The target is a DUF4325 domain-containing protein: MLKIKAFDLVGKNAISMQSGTKLNDAISTALLKGEVVEIDFSGVSLYASPFFNASVGILLKDISIDDLLERMKIINCNDIGISLLNTVIQNAISYYSGQNNITDTLNKHEG

The starting binder is a nanobody, numbered sequentially along its chain: QVQLVESGGGLVQPGGSLRLSCAASGITISTAFVGWYRQAPGKQRELVARSYSDDYTKYADSVKGRFTISRDNDKSTVYLQMNSLKPEDTAVYYCNIAVWSSSGDPAYTSWGQGTQVTVSS

Predicted structure:
Amino acid sequence: MLKIKAFDLVGKNAISMQSGTKLNDAISTALLKGEVVEIDFSGVSLYASPFFNASVGILLKDISIDDLLERMKIINCNDIGISLLNTVIQNAISYYSGQNNITDTLNKHEG
Amino acid sequence: QVQLVESGGGLVQPGGSLRLSCAASGITISTAFVGWYRQAPGKQRELVARSYSDDYTKYADSVKGRFTISRDNDKSTVYLQMNSLKPEDTAVYYCNIAVWSSSGDPAYTSWGQGTQVTVSS
């Protein structure tokens, strides 16, 4: 299990794409290899969607959501941060499923 | 923490229908990935249905066209509508909710105790 302290990478403010890329650089190789990664958000106080889009949303391009749910562990993230994370991930799944023509998930008919 | 309580199981004849409910507490299900799994005696637990977003749902091949997952966010409840039931659908059905949580635990599935569905010819 790889353990990452987000505060050491991004400081108090997890709000920018640039800070998101720093976190992504620290976690993506391990996650792609099938390793479990724990990300500790102790000390981080502000969150915004650009941070989560760049840090984790982009992973859905190459990692299935089921694998990401199993491998990526989040601790000490506040309610606002968690709400943003979950929303970003859902949006990323919709975006990448449309791009990759994933038929097993879009065959649930809605017209 | 997250608590899940499944209900709606029972004995039904082949071709019949059941609607399972999963009441969730301690979590906001509107941003969650919600799902149903089942386990028949002597078999491994298998995915039945999972909803990742409004437009992205995965079903096991064996249930496609017969089962429908849905949710009511206001009631914090996940449903599984099961139509055209077959004896091979006999199993304990488990509600599953997966999200990243502020409770300090990693992203994880929460499981209830399950509800028995028996399809008897």

Every structure and binding effect here comes from computation, not from measurement.

Q: What happens with tyrosine in place of the binder's Ser30 in CDR1 and phenylalanine in place of Tyr52 in CDR2?

A: Predicted affinity is lower, so the starting binder remains our template. Ser30 only brushes target Gln90, while Tyr52 lies against target Ile65, Asp66 and Ile93 and hydrogen-bonds to Asp66. Phenylalanine lacks the hydroxyl for that bond, a possible cause, but the variant cannot be placed reliably.

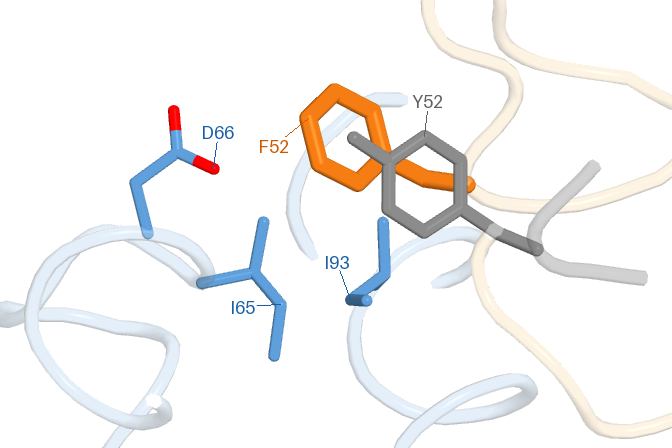
Phenylalanine (orange) in place of Tyr52 (gray), with target Ile65, Asp66 and Ile93 (blue). Only one of the repeated predictions is pictured each time, with dashes for its possible hydrogen bonds; a bond that most other predictions lack is treated as absent in the text.

Q: What about asparagine in place of Asp54 and glycine in place of Asp55, both in CDR2?

A: The modelled interface improves, and both mutations enter the template. Neither aspartate has a steady contact, nor does Gly55, but Asn54 hydrogen-bonds to target Asn91 and Ser94, perhaps because an amide can donate as well as accept. The binder also shifts: Tyr52 and Ser53 engage target Gln90, while Ala32, Tyr52 and Tyr56 give up contacts with target Gln90, Ile65 and Ile93, respectively.

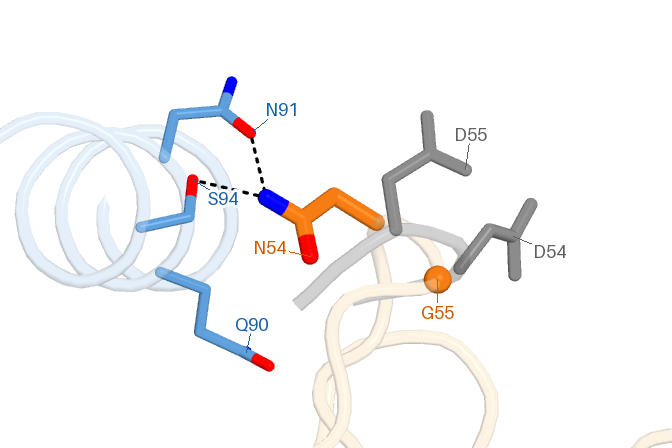
Asn54 and Gly55 with target Gln90, Asn91 and Ser94, the old binder overlaid on the new pose.

Q: Staying in CDR2, suppose we put arginine in place of Ser53 and glycine in place of Tyr56?

A: The calculation strongly disfavors this pair. Arg53 keeps the backbone hydrogen bond to target Gln90 but loses serine's side-chain bond. Glycine gives up tyrosine's packing against target Ser94 and Ser97 and its bond to Ser97, and the binder moves. Either loss could matter.

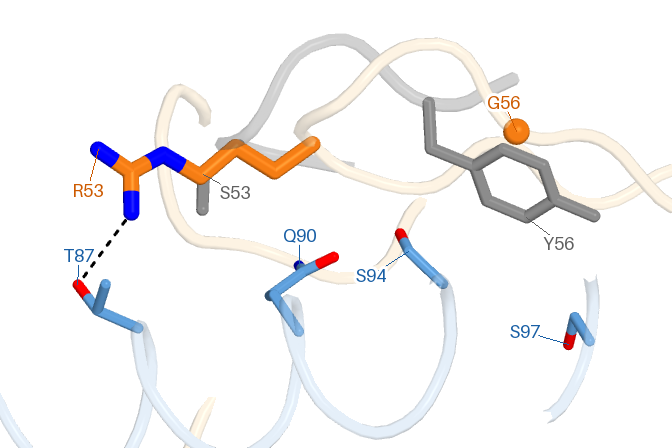
Arginine at 53 and glycine at 56, with target Thr87, Gln90, Ser94 and Ser97.

Q: In CDR3, how do isoleucine in place of Trp100 and tryptophan in place of Ser102 fare?

A: Predicted affinity is much lower. Trp100 sits in a broad hydrophobic patch, including target Leu68, Leu69, Met72, Ile74, Leu85 and Ile89, and bonds to the Met72 backbone. Ser102 hydrogen-bonds to target Asp79. Isoleucine may underfill one site or tryptophan crowd the other, but no dependable pose shows which.

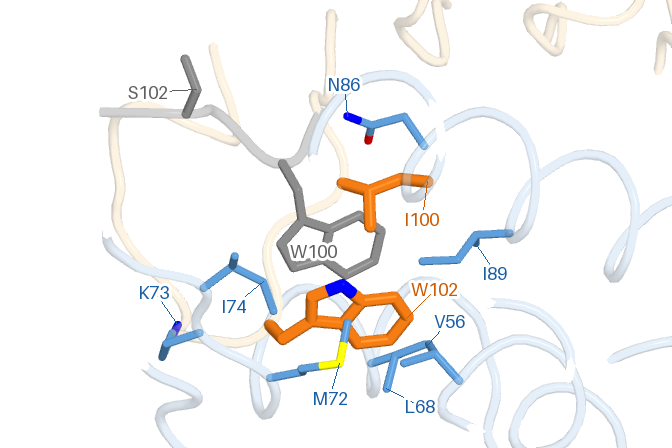
Ile100 and Trp102 overlaid on the earlier pose, with target Leu68, Met72, Ile74, Asn86 and Ile89.

Q: And arginine in place of Ser53, with aspartate in place of Ser101 in CDR3?

A: The modelled interface deteriorates sharply. Arg53 trades the side-chain bond to target Gln90 for one to Thr87. The binder shifts, costing Tyr52 its packing against target Gln90 and Tyr56 its packing against target Ser97. Position 101 stays marginal, though its new charge could contribute.

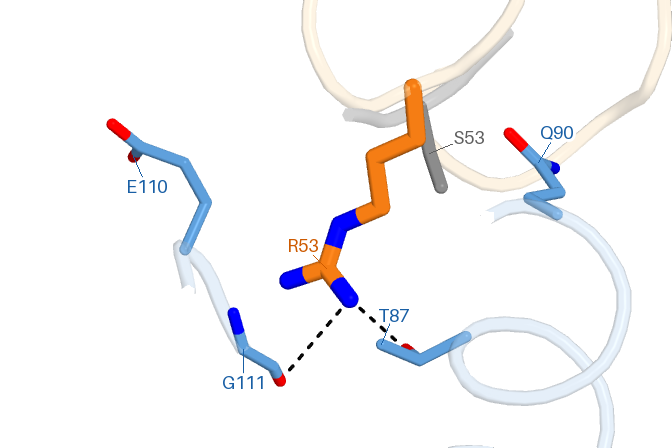
Arginine in place of Ser53, with target Thr87, Gln90, Glu110 and Gly111.

Q: What does proline in place of Ser101 do alone?

A: Predicted affinity is essentially unchanged, and the template keeps serine. Serine grazes target Ile74 and Ile82, and proline just Ile82, so little contact seems to be at stake.

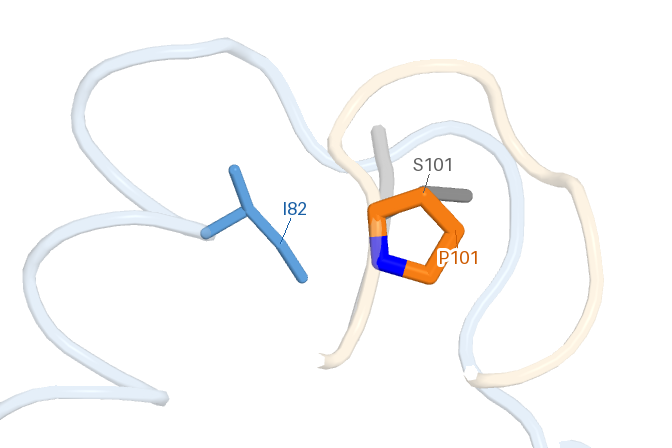
Proline in place of Ser101, with target Ile82.

Q: Over in CDR1, what about isoleucine in place of Phe33?

A: The calculation strongly favors it, and it joins the template. Both side chains meet target Ile65 and Gln90. Isoleucine no longer reaches target Ile93, which Tyr56 now contacts, and Ser102 slips off target Ile82. A smaller hydrophobic group may let the loops settle better, but the contacts hardly explain so large a gain.

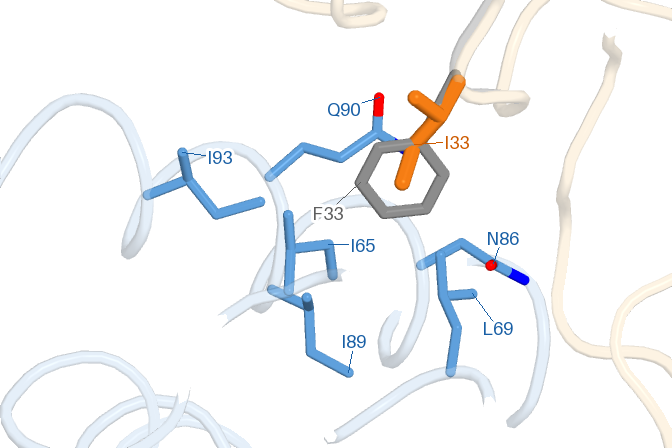
Isoleucine in place of Phe33, with target Ile65, Leu69, Ile89, Gln90 and Ile93.

Q: What follows from glycine in place of Pro106 in CDR3?

A: The calculation has no real preference, so proline stays. Proline skims target Leu69, and glycine skims target Lys73 and Ile74, suggesting a peripheral position.

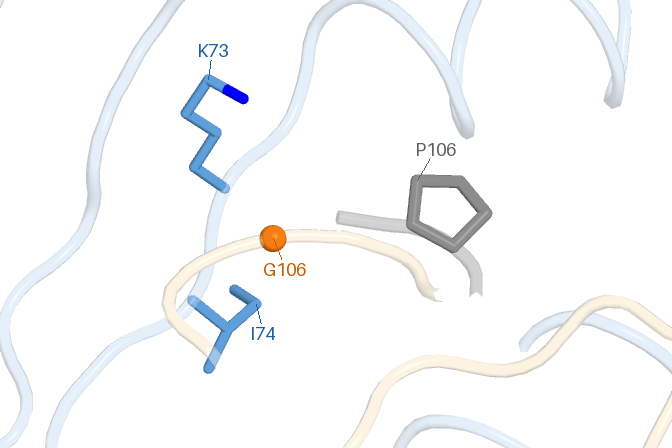
Gly106 with target Lys73 and Ile74, the old binder overlaid on the new pose.

Q: How about methionine in place of Val34 in CDR1 and leucine in place of Val99 in CDR3?

A: Predicted affinity is higher, and both mutations are carried forward. Position 34 has no steady target contact either way, and Leu99 touches target Asn86 more lightly than valine does. The contacts leave this gain unexplained.

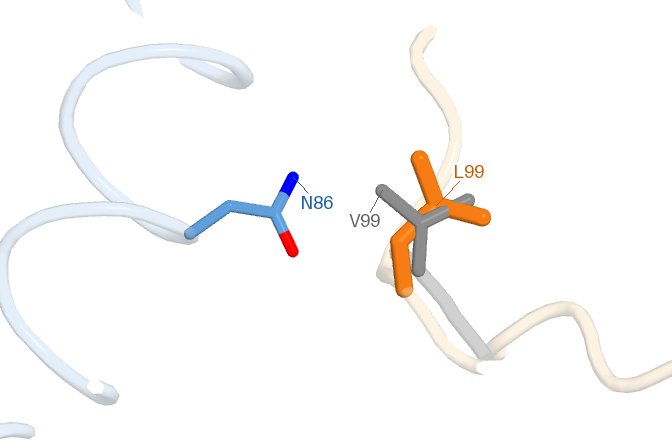
Leucine in place of Val99, with target Asn86.

Q: Back in CDR2, what if we put tyrosine in place of Gly55 and isoleucine in place of Tyr56?

A: The modelled interface deteriorates badly. Tyr55 finds no lasting partner. Tyr56 spans Ile93, Ser94 and Ser97 on a target helix, whereas isoleucine reaches only Ser94, and binder Ile33, Tyr52 and Ser53 each lose a contact with target Gln90, although Tyr52 gains a backbone bond there. A flat ring probably covers this helix better.

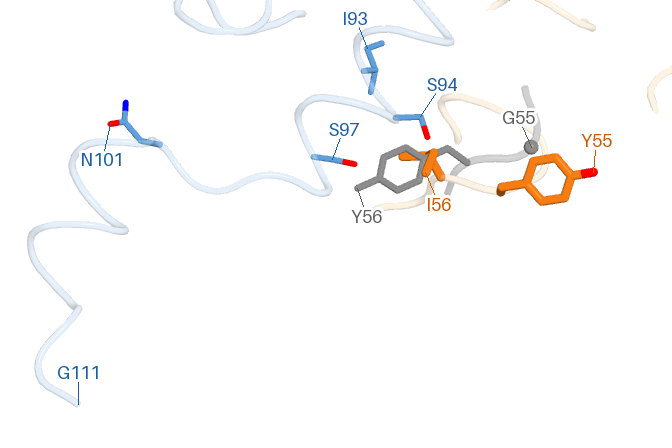
Tyrosine at 55 and isoleucine at 56, with target Ile93, Ser94 and Ser97.

Q: What of arginine in place of Ser53, with asparagine in place of Ser101?

A: Predicted affinity is far lower, and no trustworthy pose emerges. Ser53 bonds to target Gln90 while Ser101 makes only glancing contact, which casts suspicion on arginine without isolating it.

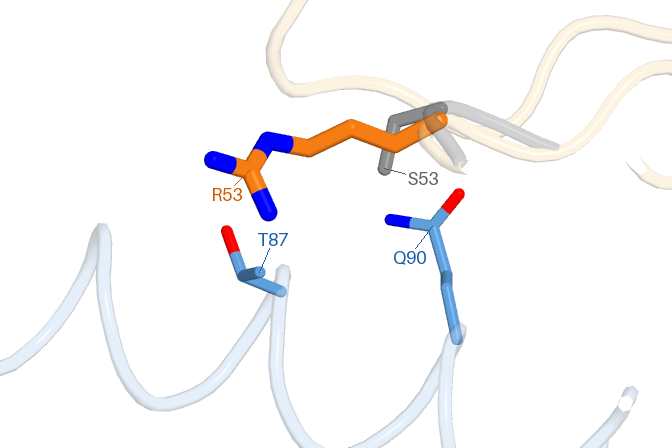
Arg53 overlaid on the earlier pose, with target Thr87 and Gln90.

Q: How does threonine in place of Tyr52 compare?

A: It is heavily disfavored by the calculation. Threonine still meets target Gln90 and Ile93, but binder Asn54 loses its hydrogen bond to target Ser94. The large ring may help hold CDR2 in position for its neighbors.

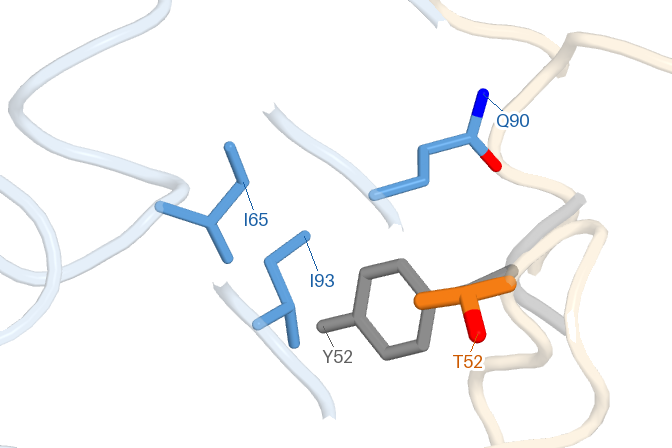
Threonine in place of Tyr52, with target Ile65, Gln90 and Ile93.

Q: And phenylalanine in place of Tyr56?

A: The modelled interface holds about level, and tyrosine stays. Phenylalanine loses the hydrogen bond to target Ser97, yet still covers Ile93, Ser94 and Ser97 and adds target Glu110. Here the ring appears to matter more than the hydroxyl.

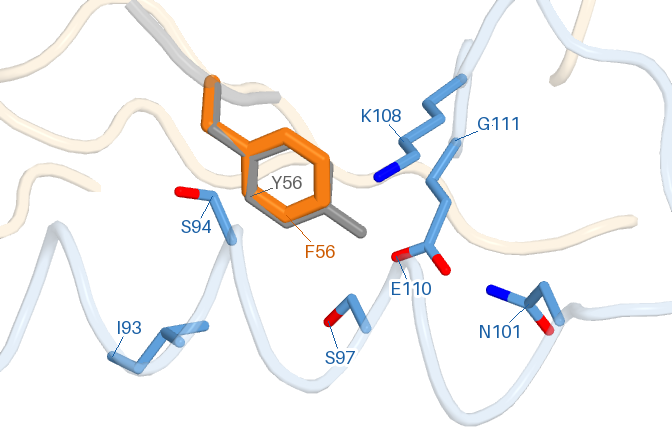
Phenylalanine in place of Tyr56, with target Ile93, Ser94, Ser97 and Glu110.

Q: What comes of phenylalanine in place of Ile33 together with isoleucine in place of Trp100?

A: Predicted affinity is much lower. Ile100 packs against only target Leu69, Ile74 and Leu85 and cannot bond to the Met72 backbone. New contacts from Phe33, to target Leu69 and Ile89, and from Ser102 do not compensate. This round also undoes a strongly favored mutation, so position 100 cannot take all the blame.

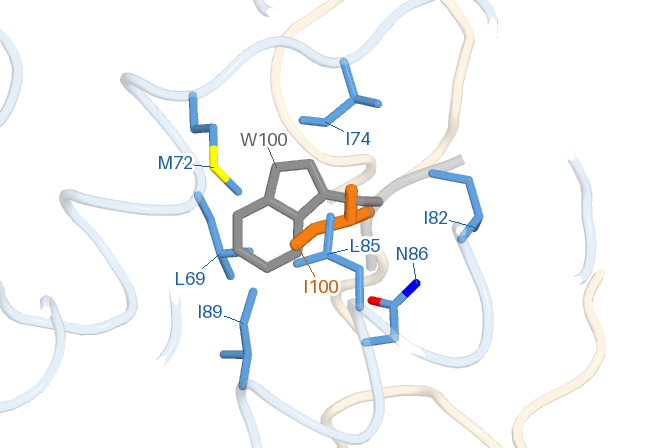
Isoleucine in place of Trp100, with target Leu69, Met72, Ile74, Leu85 and Ile89.

Q: Suppose we put lysine in place of Arg50 in CDR2 and histidine in place of Ser102 in CDR3?

A: The calculation disfavors the pair. Lysine preserves the salt bridge to target Asp66, and histidine, like serine in this template, bonds to target Asp79 and rests against Ile82. These matching contacts offer no explanation.

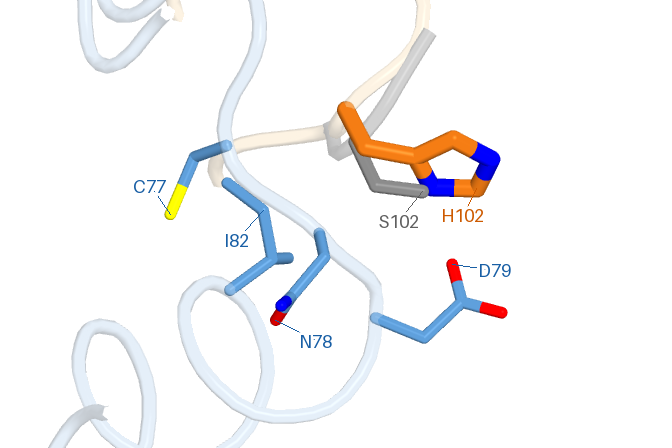
Histidine in place of Ser102, with target Cys77, Asn78, Asp79 and Ile82.

Q: Within CDR2, what about arginine in place of Ser53 and isoleucine in place of Thr57?

A: This is strongly disfavored by the calculation, and the variant's position is uncertain. In the template, Ser53 bonds to target Gln90, and Thr57 pairs backbone to backbone with target Gly111. Arg53 has now fared poorly with four different partners, suggesting that it is too bulky here, although it is never tested alone.

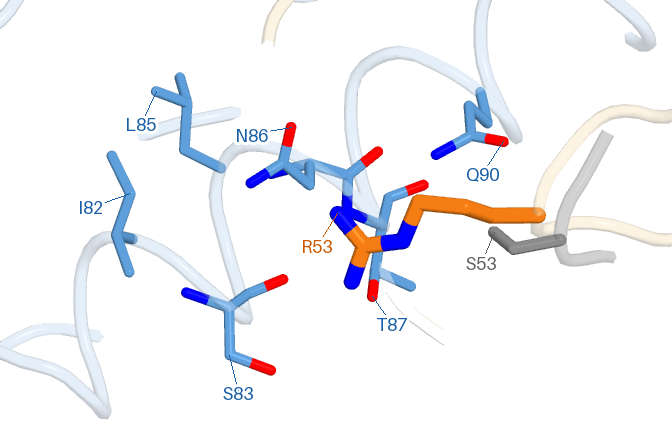
Arg53 overlaid on the earlier pose, with target Ser83, Asn86, Thr87 and Gln90.

Q: What happens with glutamate in place of Thr31 in CDR1 and glycine in place of Pro106?

A: The modelled interface improves, and the template takes both. Glu31 keeps the backbone bond to target Gln90, and its longer side chain lies against target Ser83 and hydrogen-bonds to it. Gly106 loosens the contact that proline now makes with target Lys73. Since glycine alone is neutral on an earlier template, glutamate is the likelier contributor.

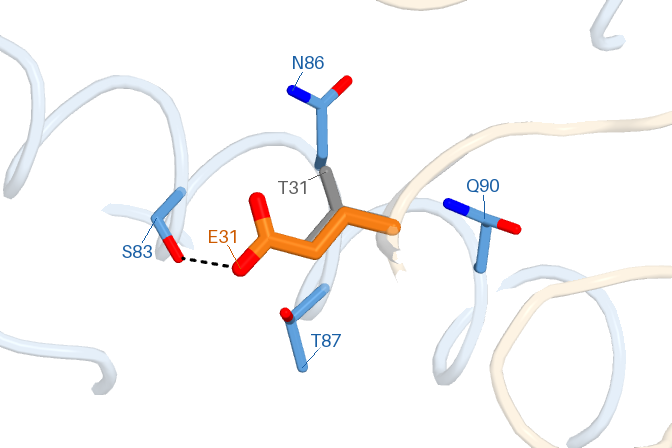
Glutamate in place of Thr31, with target Ser83, Asn86, Thr87 and Gln90.

Q: How do glycine in place of Glu31 and leucine in place of Asn54 fare?

A: Predicted affinity is far lower. Glycine loses target Ser83. Leucine touches target Ser94 but cannot make asparagine's hydrogen bonds to Asn91, Ser94 and the Gln90 backbone, and binder Ile33, Tyr52 and Tyr56 lose some packing. Polar partners seem to suit this helix, though the two effects cannot be separated.

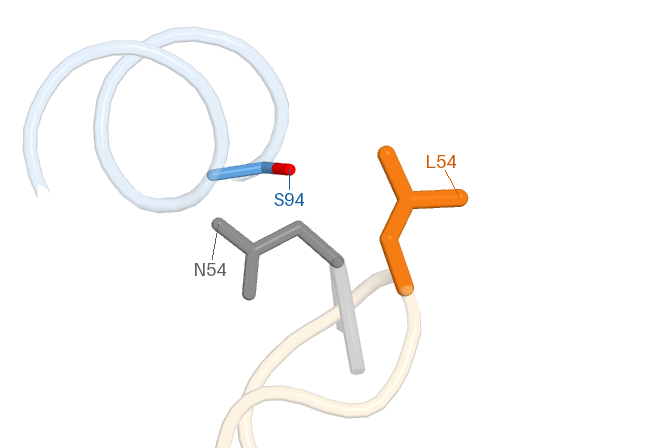
Leu54 with target Ser94, the old binder overlaid on the new pose.

Q: In CDR3, what about tyrosine in place of Trp100 and serine in place of Asp105?

A: Predicted affinity stays about the same, and the template stands. Tyrosine covers much of the same hydrophobic patch and bonds to the backbones of target Leu68 and Met72. Ser105 turns a glancing contact into a backbone bond with target Ile74, while Ala98 leaves target Leu69. Another aromatic hydrogen-bond donor appears acceptable at 100, at least alongside Ser105.

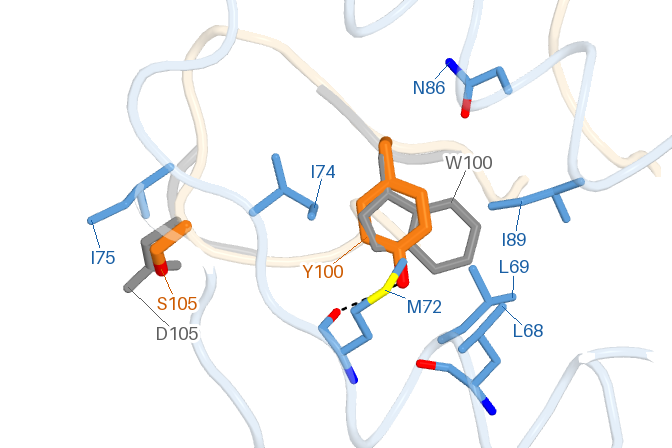
Tyrosine at 100 and serine at 105, with target Leu68, Leu69, Met72, Ile74 and Ile89.

The best design, strongly favored by the calculation over the start, carries Glu31, Ile33, Met34, Asn54, Gly55, Leu99 and Gly106: QVQLVESGGGLVQPGGSLRLSCAASGITISEAIMGWYRQAPGKQRELVARSYSNGYTKYADSVKGRFTISRDNDKSTVYLQMNSLKPEDTAVYYCNIALWSSSGDGAYTSWGQGTQVTVSS

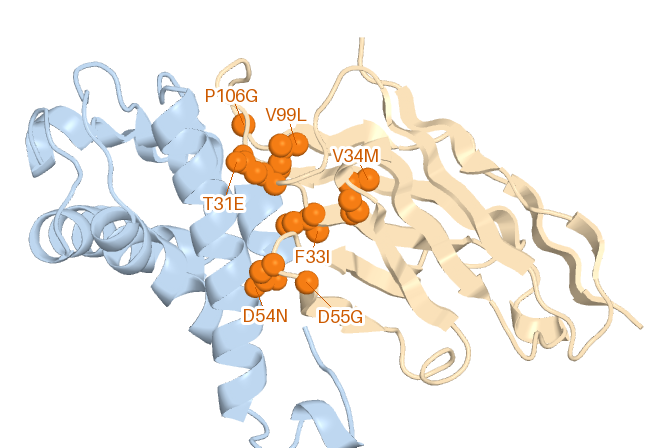
The final complex, with the target pale blue, the binder pale orange and the mutated side chains as orange spheres.

So what does this target want? For its hydrophobic patch around Leu69, Met72 and Ile74, the predictions favor a large aromatic at binder position 100 that can also bond to the target backbone. At 33, they prefer isoleucine to phenylalanine. Along the target helix from Ser83 to Ser97, they favor hydrogen bonds from binder Glu31, Ser53 and Asn54, supported by tyrosine at 52 and an aromatic ring at 56. Binder Arg50 and Ser102 supply partners for target Asp66 and Asp79.

The predictions argue against threonine at 52 and, on the evidence of paired mutations, against arginine at 53, leucine at 54 and the loss of the ring at 56 or 100.